# Side-chain preferences of a nanobody against a DUF551 domain-containing protein

The site on this DUF551 domain-containing protein poses a mixed chemical problem. Its strands and loops present aromatic and aliphatic side chains among charged ones, so a binder must cover nonpolar surface while leaving each nearby charge a partner or access to water.

Target sequence: MRLKITNIRDQGDLDKERIVMKVESAGNVGEFLLIQSAHLNNAVTNDVYHTYWFPDKSVNVGDFVVLYTKVGKNSEKPFKDVKSHFFYWGKTKTIWDRDDCAAVLMHAPEWESFKTE

Starting nanobody: EVQLVESGGGVVQPGGSLRLSCAASGFTLGLYVMYWYRQAAGIERELIASIGVKGETEYVDSVKGRFTISRDNSENTMYLQMNSLRAEDTGLYYCAKELGPDPDDSDDPLDFADVWGQGTLVTVSS

The two are predicted to dock like this:
């Protein structure tokens, strides 16, 4: 599956601030994490500020995936012959209205968990 | 850099035909809804045709049956075949790429797109 960040919009407006992604090949968006990392000297770093792991959801070629900063309820909306899929980070203040960070979209189709008994 | 470049405009007599091209760079044209607009002198731009990701086409009534939108994904190019041209088809023709999702959706066709070409002039005169 391929997913690409196309834009970050309305930075500094909590009601509208969002990351826009395009589905380039079909699959499960739950294989992806969206990460806000520090950005220094024209490069991202491994200093991670915020992480959003998408829930499992099937998406198709040409669909949009949108991650709002604010609180909201996940939904989808038709647009012509594709869909937009809306997700919500659940934050109470904006995070993209600064120039010292960048978005990192990480494809993680495999993962493992561990919990103490 | 996302860019659109229109070509194929010119002077043609009524009843004639033209094929417009829209070359895209910086993005994969076939992954987006794409539009053709036109603008006659002193009039607001109007949406005339669209083509969806799955190839569904829509046309305004004034061009339906005369104009055909199509694309060639291997050339990353969209086309507008214009047949049976009339004097009222004279204008500047723009291709445009969909804006993307906005939950506050406008039903104004001029808000559907975020990237435009510079336009190509079509003149229909005897």
């Amino acid at each position: 599956m391929r997913l690409k960040i196309t834009n970050i919009r309305d930075q500094g407006d909590l009601d509208k601030e969002r990351i826009v992604m395009k589905v380039e090949s079909a699959g499960n968006v739950g294989e992806f994490l969206l990460i806000q990392s520090a950005h220094l000297n024209n490069a991202v770093t491994n200093d991670v500020y915020h992480t959003y792991w998408f829930p499992d959801k099937s998406v198709n070629v040409g669909d949009f995936v949108v991650l709002y900063t604010k609180v909201g309820k996940n939904s989808e909306k038709p647009f012509k012959d594709v869909k937009s899929h809306f997700f919500y980070w659940g934050k109470t203040k904006t995070i993209w209205d600064r120039d010292d960070c960048a978005a990192v979209l990480m494809h993680a189709p495999e993962w493992e968990s561990f919990k103490t008994e | 850099e996302v860019q659109l470049v229109e070509s194929g405009g010119g002077v043609v007599q009524p009843g004639g035909s033209l094929r417009l091209s829209c070359a895209a760079s910086g993005f994969t044209l076939g992954l987006y809804v794409m539009y053709w607009y036109r603008q006659a002198a002193g009039i607001e731009r109007e949406l005339i045709a669209s083509i969806g990701v799955k190839g569904e086409t829509e046309y305004v009534d004034s061009v339906k049956g005369r104009f055909t939108i199509s694309r060639d994904n291997s050339e990353n190019t969209m086309y507008l075949q214009m047949n049976s041209l009339r004097a009222e088809d004279t204008g500047l023709y723009y291709c445009a790429k969909e804006l993307g999702p906005d939950p506050d959706d406008s039903d104004d066709p001029l808000d559907f797109a975020d990237v435009w070409g510079q336009g190509t002039l079509v003149t229909v005169s005897s």

Every statement about binding rests on prediction, and structures and outcomes alike are computed, not measured. Numbering is sequential along each chain and follows no antibody scheme. Each round alters the running best, initially the starting nanobody.

## 1. Positions 33 and 53

The binder takes alanine in place of Val33 (CDR1), which touches target Lys80, and serine in place of Val53 (CDR2), which lies against target Gly62 and Val82. When introduced together, these changes impair predicted binding. Ala33 still reaches Lys80, while Ser53 exchanges its packing for an added hydrogen bond to target Asp81, perhaps poor compensation for lost nonpolar surface.

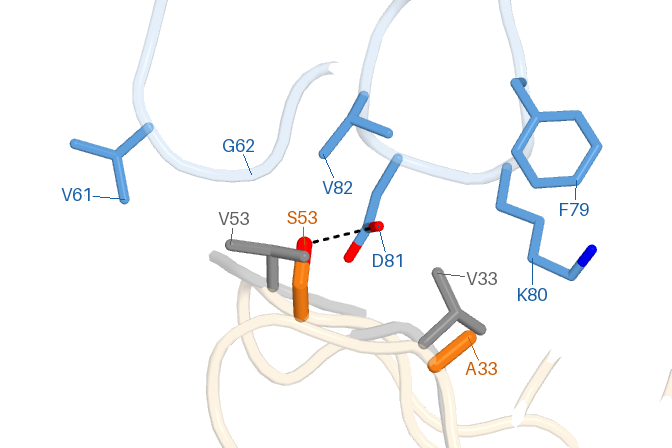
Ala33 and Ser53 near target Lys80, Asp81 and Val82, with old side chains gray, new ones orange and target residues blue. Only one of the repeated predictions is pictured each time, with dashes for its possible hydrogen bonds; the discussion ignores those that don't recur across predictions.

## 2. Positions 53 and 114

Serine in place of Val53 returns, now with glutamine in place of Asp114 (CDR3), which forms a salt bridge with target Arg9. The modelled variant looks like a far worse binder than the running best. It has no reliable placement, so combined loss of packing and charge pairing is only a possible explanation.

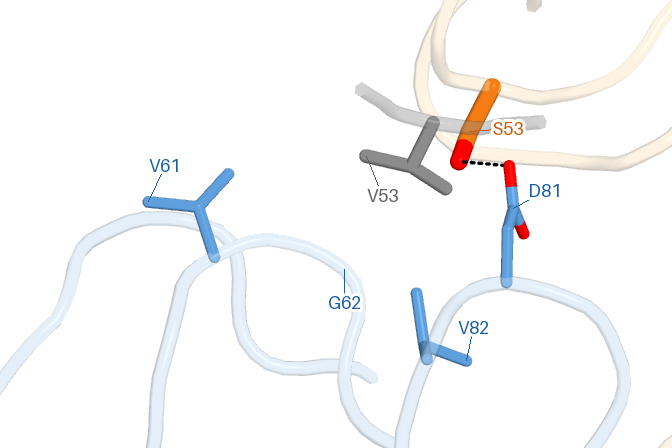
Serine in place of Val53, near target Val61, Gly62, Asp81 and Val82.

## 3. Positions 58 and 103

The changes are tyrosine in place of Glu58 (CDR2), which pairs with target Lys80, and phenylalanine in place of Pro103 (CDR3), which rests on target Tyr68. Together they weaken predicted binding. Tyr58 finds no lasting partner, while Phe103 touches target Phe86 and makes backbone hydrogen bonds to target Tyr68 and Lys77. Losing the salt bridge or proline's rigidity may outweigh these gains.

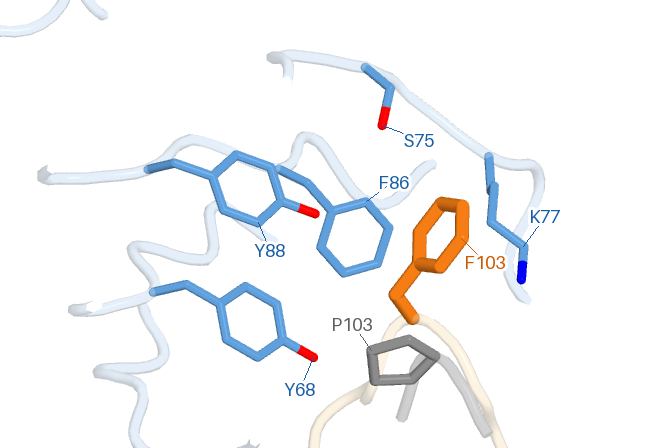
Phenylalanine in place of Pro103, near target Tyr68, Lys77 and Phe86.

## 4. Positions 32 and 55

Binder Tyr32 (CDR1) lies against target Lys22 and Phe64, and binder Gly55 (CDR2) grazes target Asp81. Were the binder to take on leucine in place of Tyr32 and lysine in place of Gly55, the predicted result would be a large loss of binding. No dependable complex emerges. The aromatic ring, glycine's backbone freedom or both may matter.

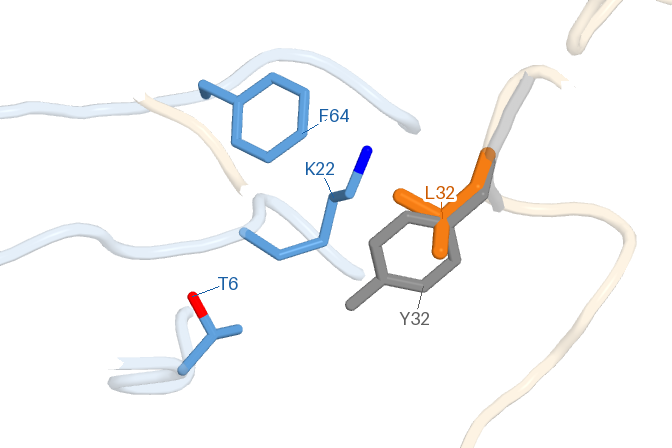
Leucine in place of Tyr32, overlaid on the earlier pose beside target Thr6, Lys22 and Phe64.

## 5. Position 104

This round puts glutamine in place of Asp104, a CDR3 residue salt-bridged to target Lys16. When introduced into this binder, the change has essentially no effect on predicted binding. Gln104 only brushes target Asp15 and Lys70. The salt bridge seems dispensable, although a new backbone hydrogen bond from binder Gly55 to target Asp81 may compensate.

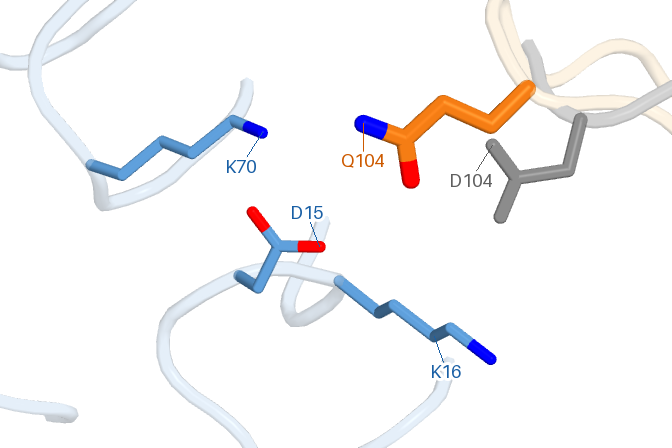
Glutamine in place of Asp104, near target Asp15, Lys16 and Lys70.

## 6. Position 31

Next comes serine in place of Leu31 (CDR1), which contacts target Glu24 and hydrogen-bonds through its backbone to target Lys22. In prediction, this variant looks like a much worse binder than the running best. It cannot be placed with confidence. Since serine retains the backbone groups, leucine's bulk probably supports the interface or the loop's shape.

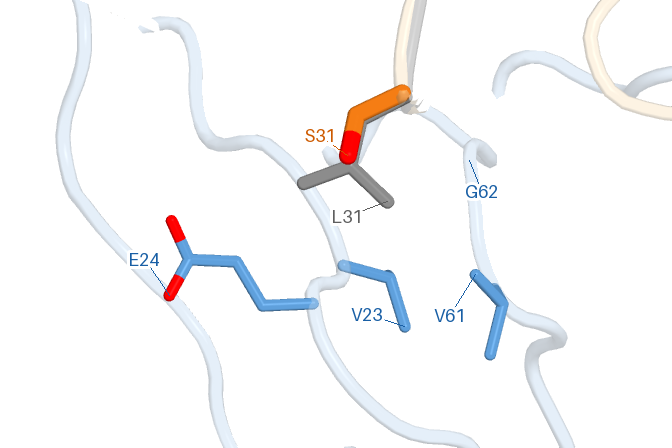
Serine in place of Leu31, overlaid on the earlier pose beside target Val23, Glu24 and Val61.

## 7. Positions 53 and 103

Tyrosine goes in place of both Val53, which touches target Gly62 and Val82, and Pro103, which touches target Tyr68. The pair weakens computed binding. The binder shifts: Tyr53 meets target Lys80, the Tyr103 backbone bonds to target Lys77, and binder Lys54 leaves target Asp81. One or both rings may fit the original arrangement poorly.

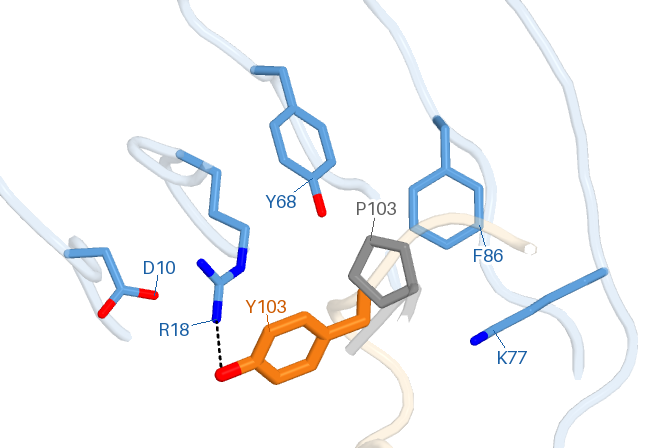
Tyrosine in place of Pro103, near target Tyr68, Lys77 and Phe86.

## 8. Position 56

Binder Glu56 (CDR2) sits close to target Asp81, another negative charge. Were the binder to take on threonine in place of Glu56, the expected result would be an improvement in binding. Thr56 hydrogen-bonds to Asp81, so its neutral hydroxyl probably turns repulsion into attraction. The change is carried forward.

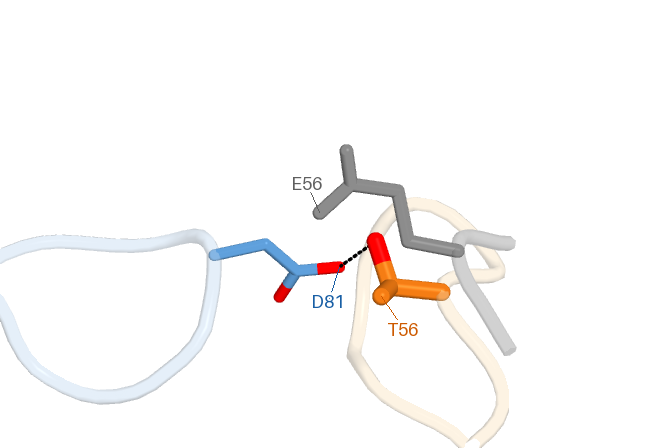
Threonine in place of Glu56, beside target Asp81.

## 9. Positions 26 and 54

The binder receives tyrosine in place of Gly26 (CDR1), which skims target Lys4, and proline in place of Lys54 (CDR2), which packs against and hydrogen-bonds to target Asp81. When introduced together, they severely impair predicted binding. The complex is uncertain. Proline lacks an amide hydrogen and could disrupt bonding to Asp81, though Tyr26 may contribute.

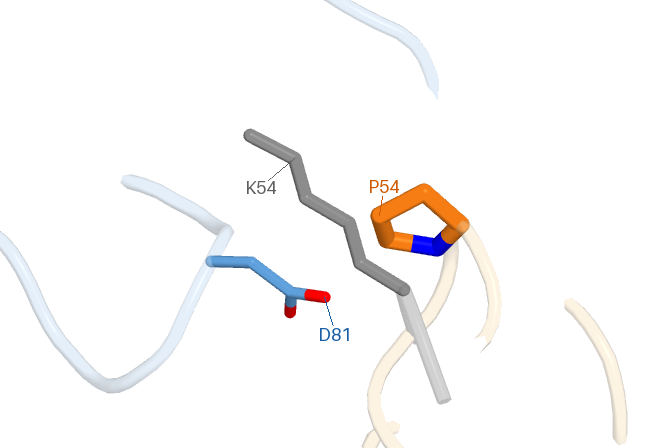
Proline in place of Lys54, beside target Asp81.

## 10. Positions 53 and 54

This variant has phenylalanine in place of Val53, which touches target Val82, and histidine in place of Lys54; both old residues hydrogen-bond to target Asp81. As modelled, it looks like a worse binder than the running best. Yet those bonds persist, and Phe53 covers target Val61, Gly62 and Val82. Binder Leu31 loses packing against target Lys22, but the contacts offer no clear explanation.

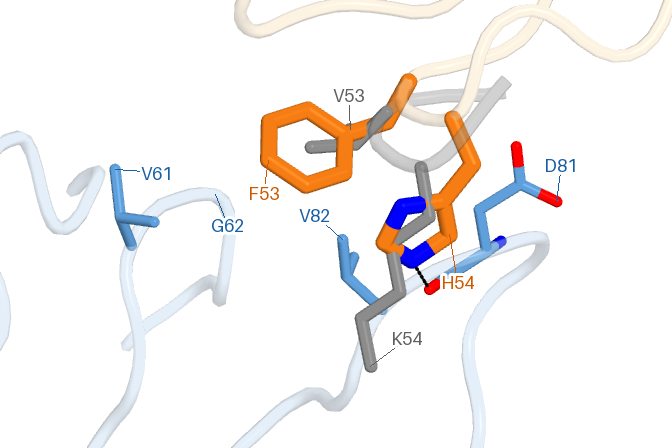
Phe53 and His54 near target Val61, Gly62, Asp81 and Val82.

## 11. Position 31

Serine in place of Leu31 is tried with Thr56 present, where the leucine lies against target Lys22 and Glu24. The change greatly weakens predicted binding. Again no trustworthy arrangement appears, suggesting that the altered CDR2 cannot make up for this leucine.

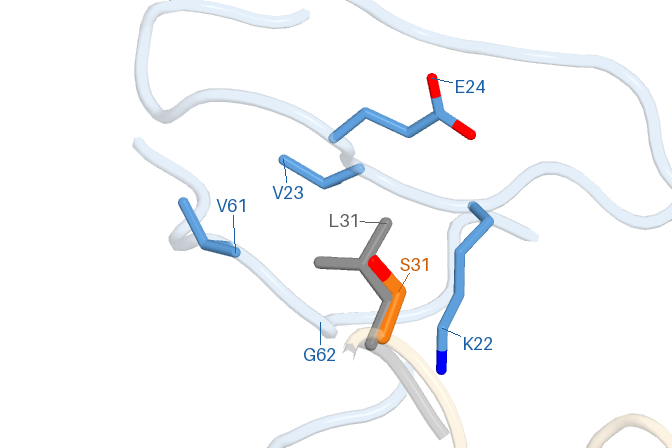
Serine in place of Leu31, near target Lys22, Val23 and Glu24.

## 12. Positions 100 and 104

In CDR3, Gly100 lightly contacts target Phe64 and Phe79, and binder Asp104 pairs with target Lys16. Were the binder to take on lysine in place of Gly100 and phenylalanine in place of Asp104, predicted binding would fall steeply. No convincing pose results. Either large side chain might crowd the interface; round 5 argues against the lost salt bridge as sole cause.

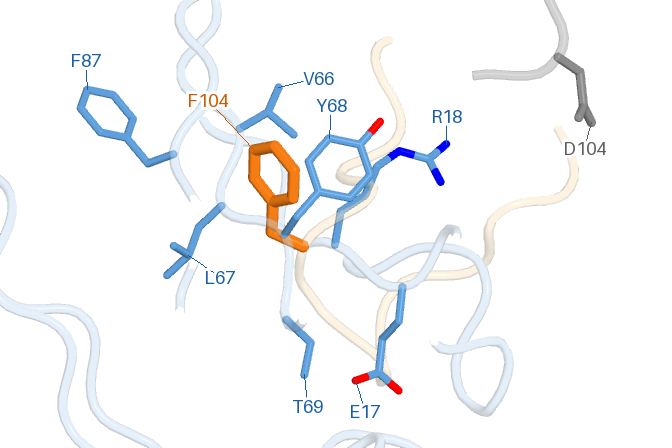
Phenylalanine in place of Asp104, overlaid on the earlier pose beside target Arg18, Val66 and Tyr68.

## 13. Positions 99 and 112

CDR3 takes alanine in place of Leu99, now scarcely touching target Arg9, and tryptophan in place of Phe112, which has no stable target contact. When introduced into this binder, they improve predicted binding. Ala99 only grazes target Phe64, whereas Trp112 settles against target Phe79 and Lys80. The larger ring's reach is a plausible cause, though neither change is tested alone. Both are kept.

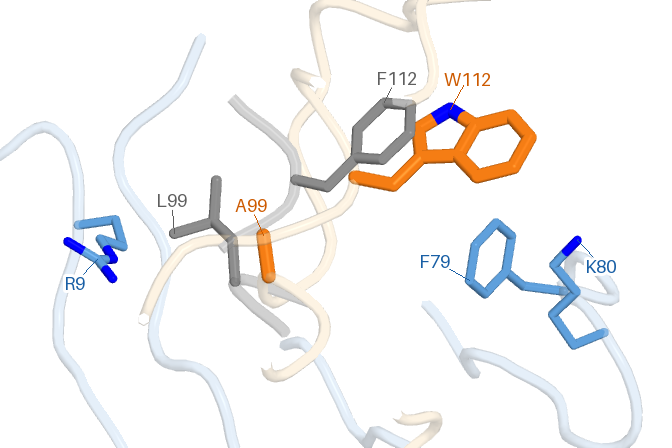
Ala99 and Trp112 with target Arg9, Phe79 and Lys80.

## 14. Positions 33 and 100

The changes are isoleucine in place of Val33, now against target Phe79 and Lys80, and serine in place of Gly100, which skims target Phe64. The computed variant looks like a better binder than the running best. Ile33 additionally reaches target Val82, and Ser100 meets target Val20. Fuller packing probably helps, and both changes carry forward.

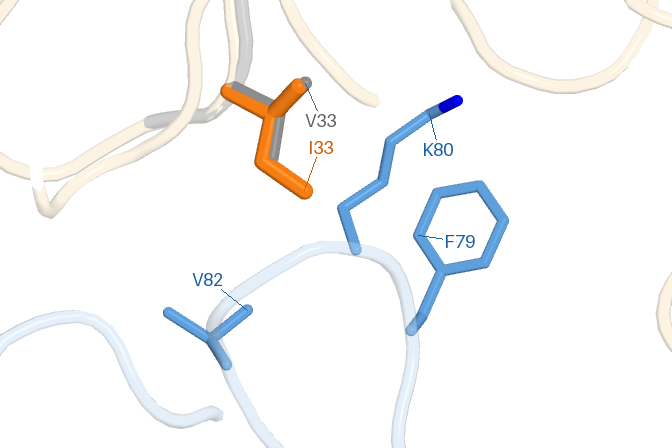
Isoleucine in place of Val33, near target Phe79, Lys80 and Val82.

## 15. Positions 31 and 33

Histidine in place of Leu31, which contacts target Lys22 and Glu24, accompanies aspartate in place of Ile33, which contacts target Phe79, Lys80 and Val82. The pair sharply weakens predicted binding. The binder sits differently, with His31 disengaged and Asp33 just brushing Lys80. Polar groups apparently substitute poorly for one or both aliphatic side chains.

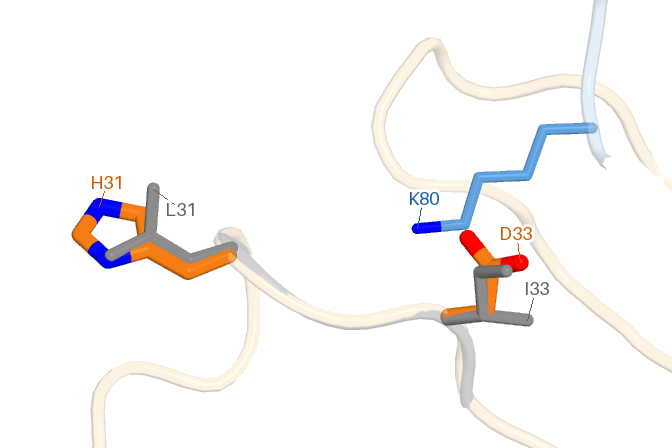
His31 and Asp33 with target Lys80, the earlier binder superimposed.

## 16. Positions 31 and 58

Binder Leu31 rests on target Glu24, and binder Glu58 pairs with target Lys80. Were the binder to take on glycine in place of Leu31 and aspartate in place of Glu58, the predicted result would be a large loss of binding. In a different pose, Gly31 has no steady partner and Asp58 touches target Phe79. The serine variants suggest that losing leucine could suffice, though the shorter acid may contribute.

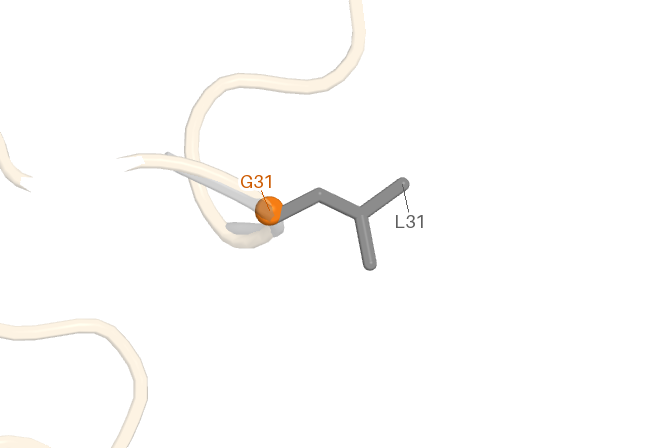
Glycine in place of Leu31, the earlier binder superimposed, with no target residue close enough to draw.

## 17. Position 100

This round puts glycine in place of Ser100, which touches target Val20. When introduced into this binder, the change has no appreciable effect on predicted binding. Gly100 merely grazes target Phe64, and its tolerance implies that Ile33 supplies most of the gain in round 14. The running best retains Ser100.

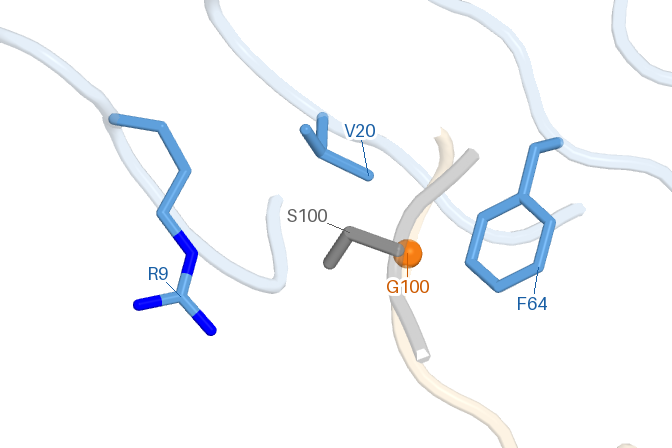
Glycine in place of Ser100, near target Arg9, Val20 and Phe64.

## What the predictions favor

The overall best is the round 14 design, carrying Ile33, Thr56, Ala99, Ser100 and Trp112. It is predicted to bind far better than the start, with a confidently modelled interface.

Final sequence: EVQLVESGGGVVQPGGSLRLSCAASGFTLGLYIMYWYRQAAGIERELIASIGVKGTTEYVDSVKGRFTISRDNSENTMYLQMNSLRAEDTGLYYCAKEASPDPDDSDDPLDWADVWGQGTLVTVSS

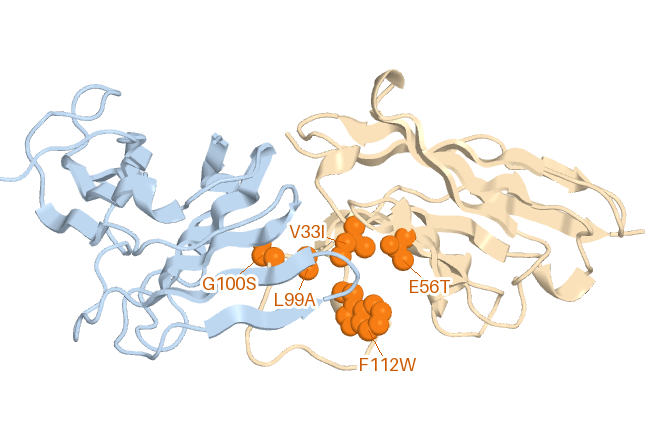
The final complex, with the target pale blue, the binder pale orange and side chains that differ from the start as orange spheres.

The predictions favor aliphatic bulk in CDR1: leucine at position 31, and isoleucine at 33 against target Phe79, Lys80 and Val82. Tryptophan at 112, tested only alongside Ala99, extends coverage of that patch. Around target Asp81, they favor a neutral hydrogen-bond donor at binder position 56, with Val53 and Lys54 supplying backbone bonds.

The best design also keeps binder Tyr32, Pro101 and Pro103 against the target's aromatic strand residues, and pairs binder Glu58 and Glu98 with target Lys80 and Lys22, respectively, although none is tested alone. Binder position 100 accepts glycine or serine, and 104 accepts glutamine.

The clearest things to avoid are serine at 31 and a negative charge at 56. Combined changes argue more tentatively against aspartate at 33, serine at 53, aromatic rings at 53 or 103, proline at 54, and bulky residues at 100 and 104 together.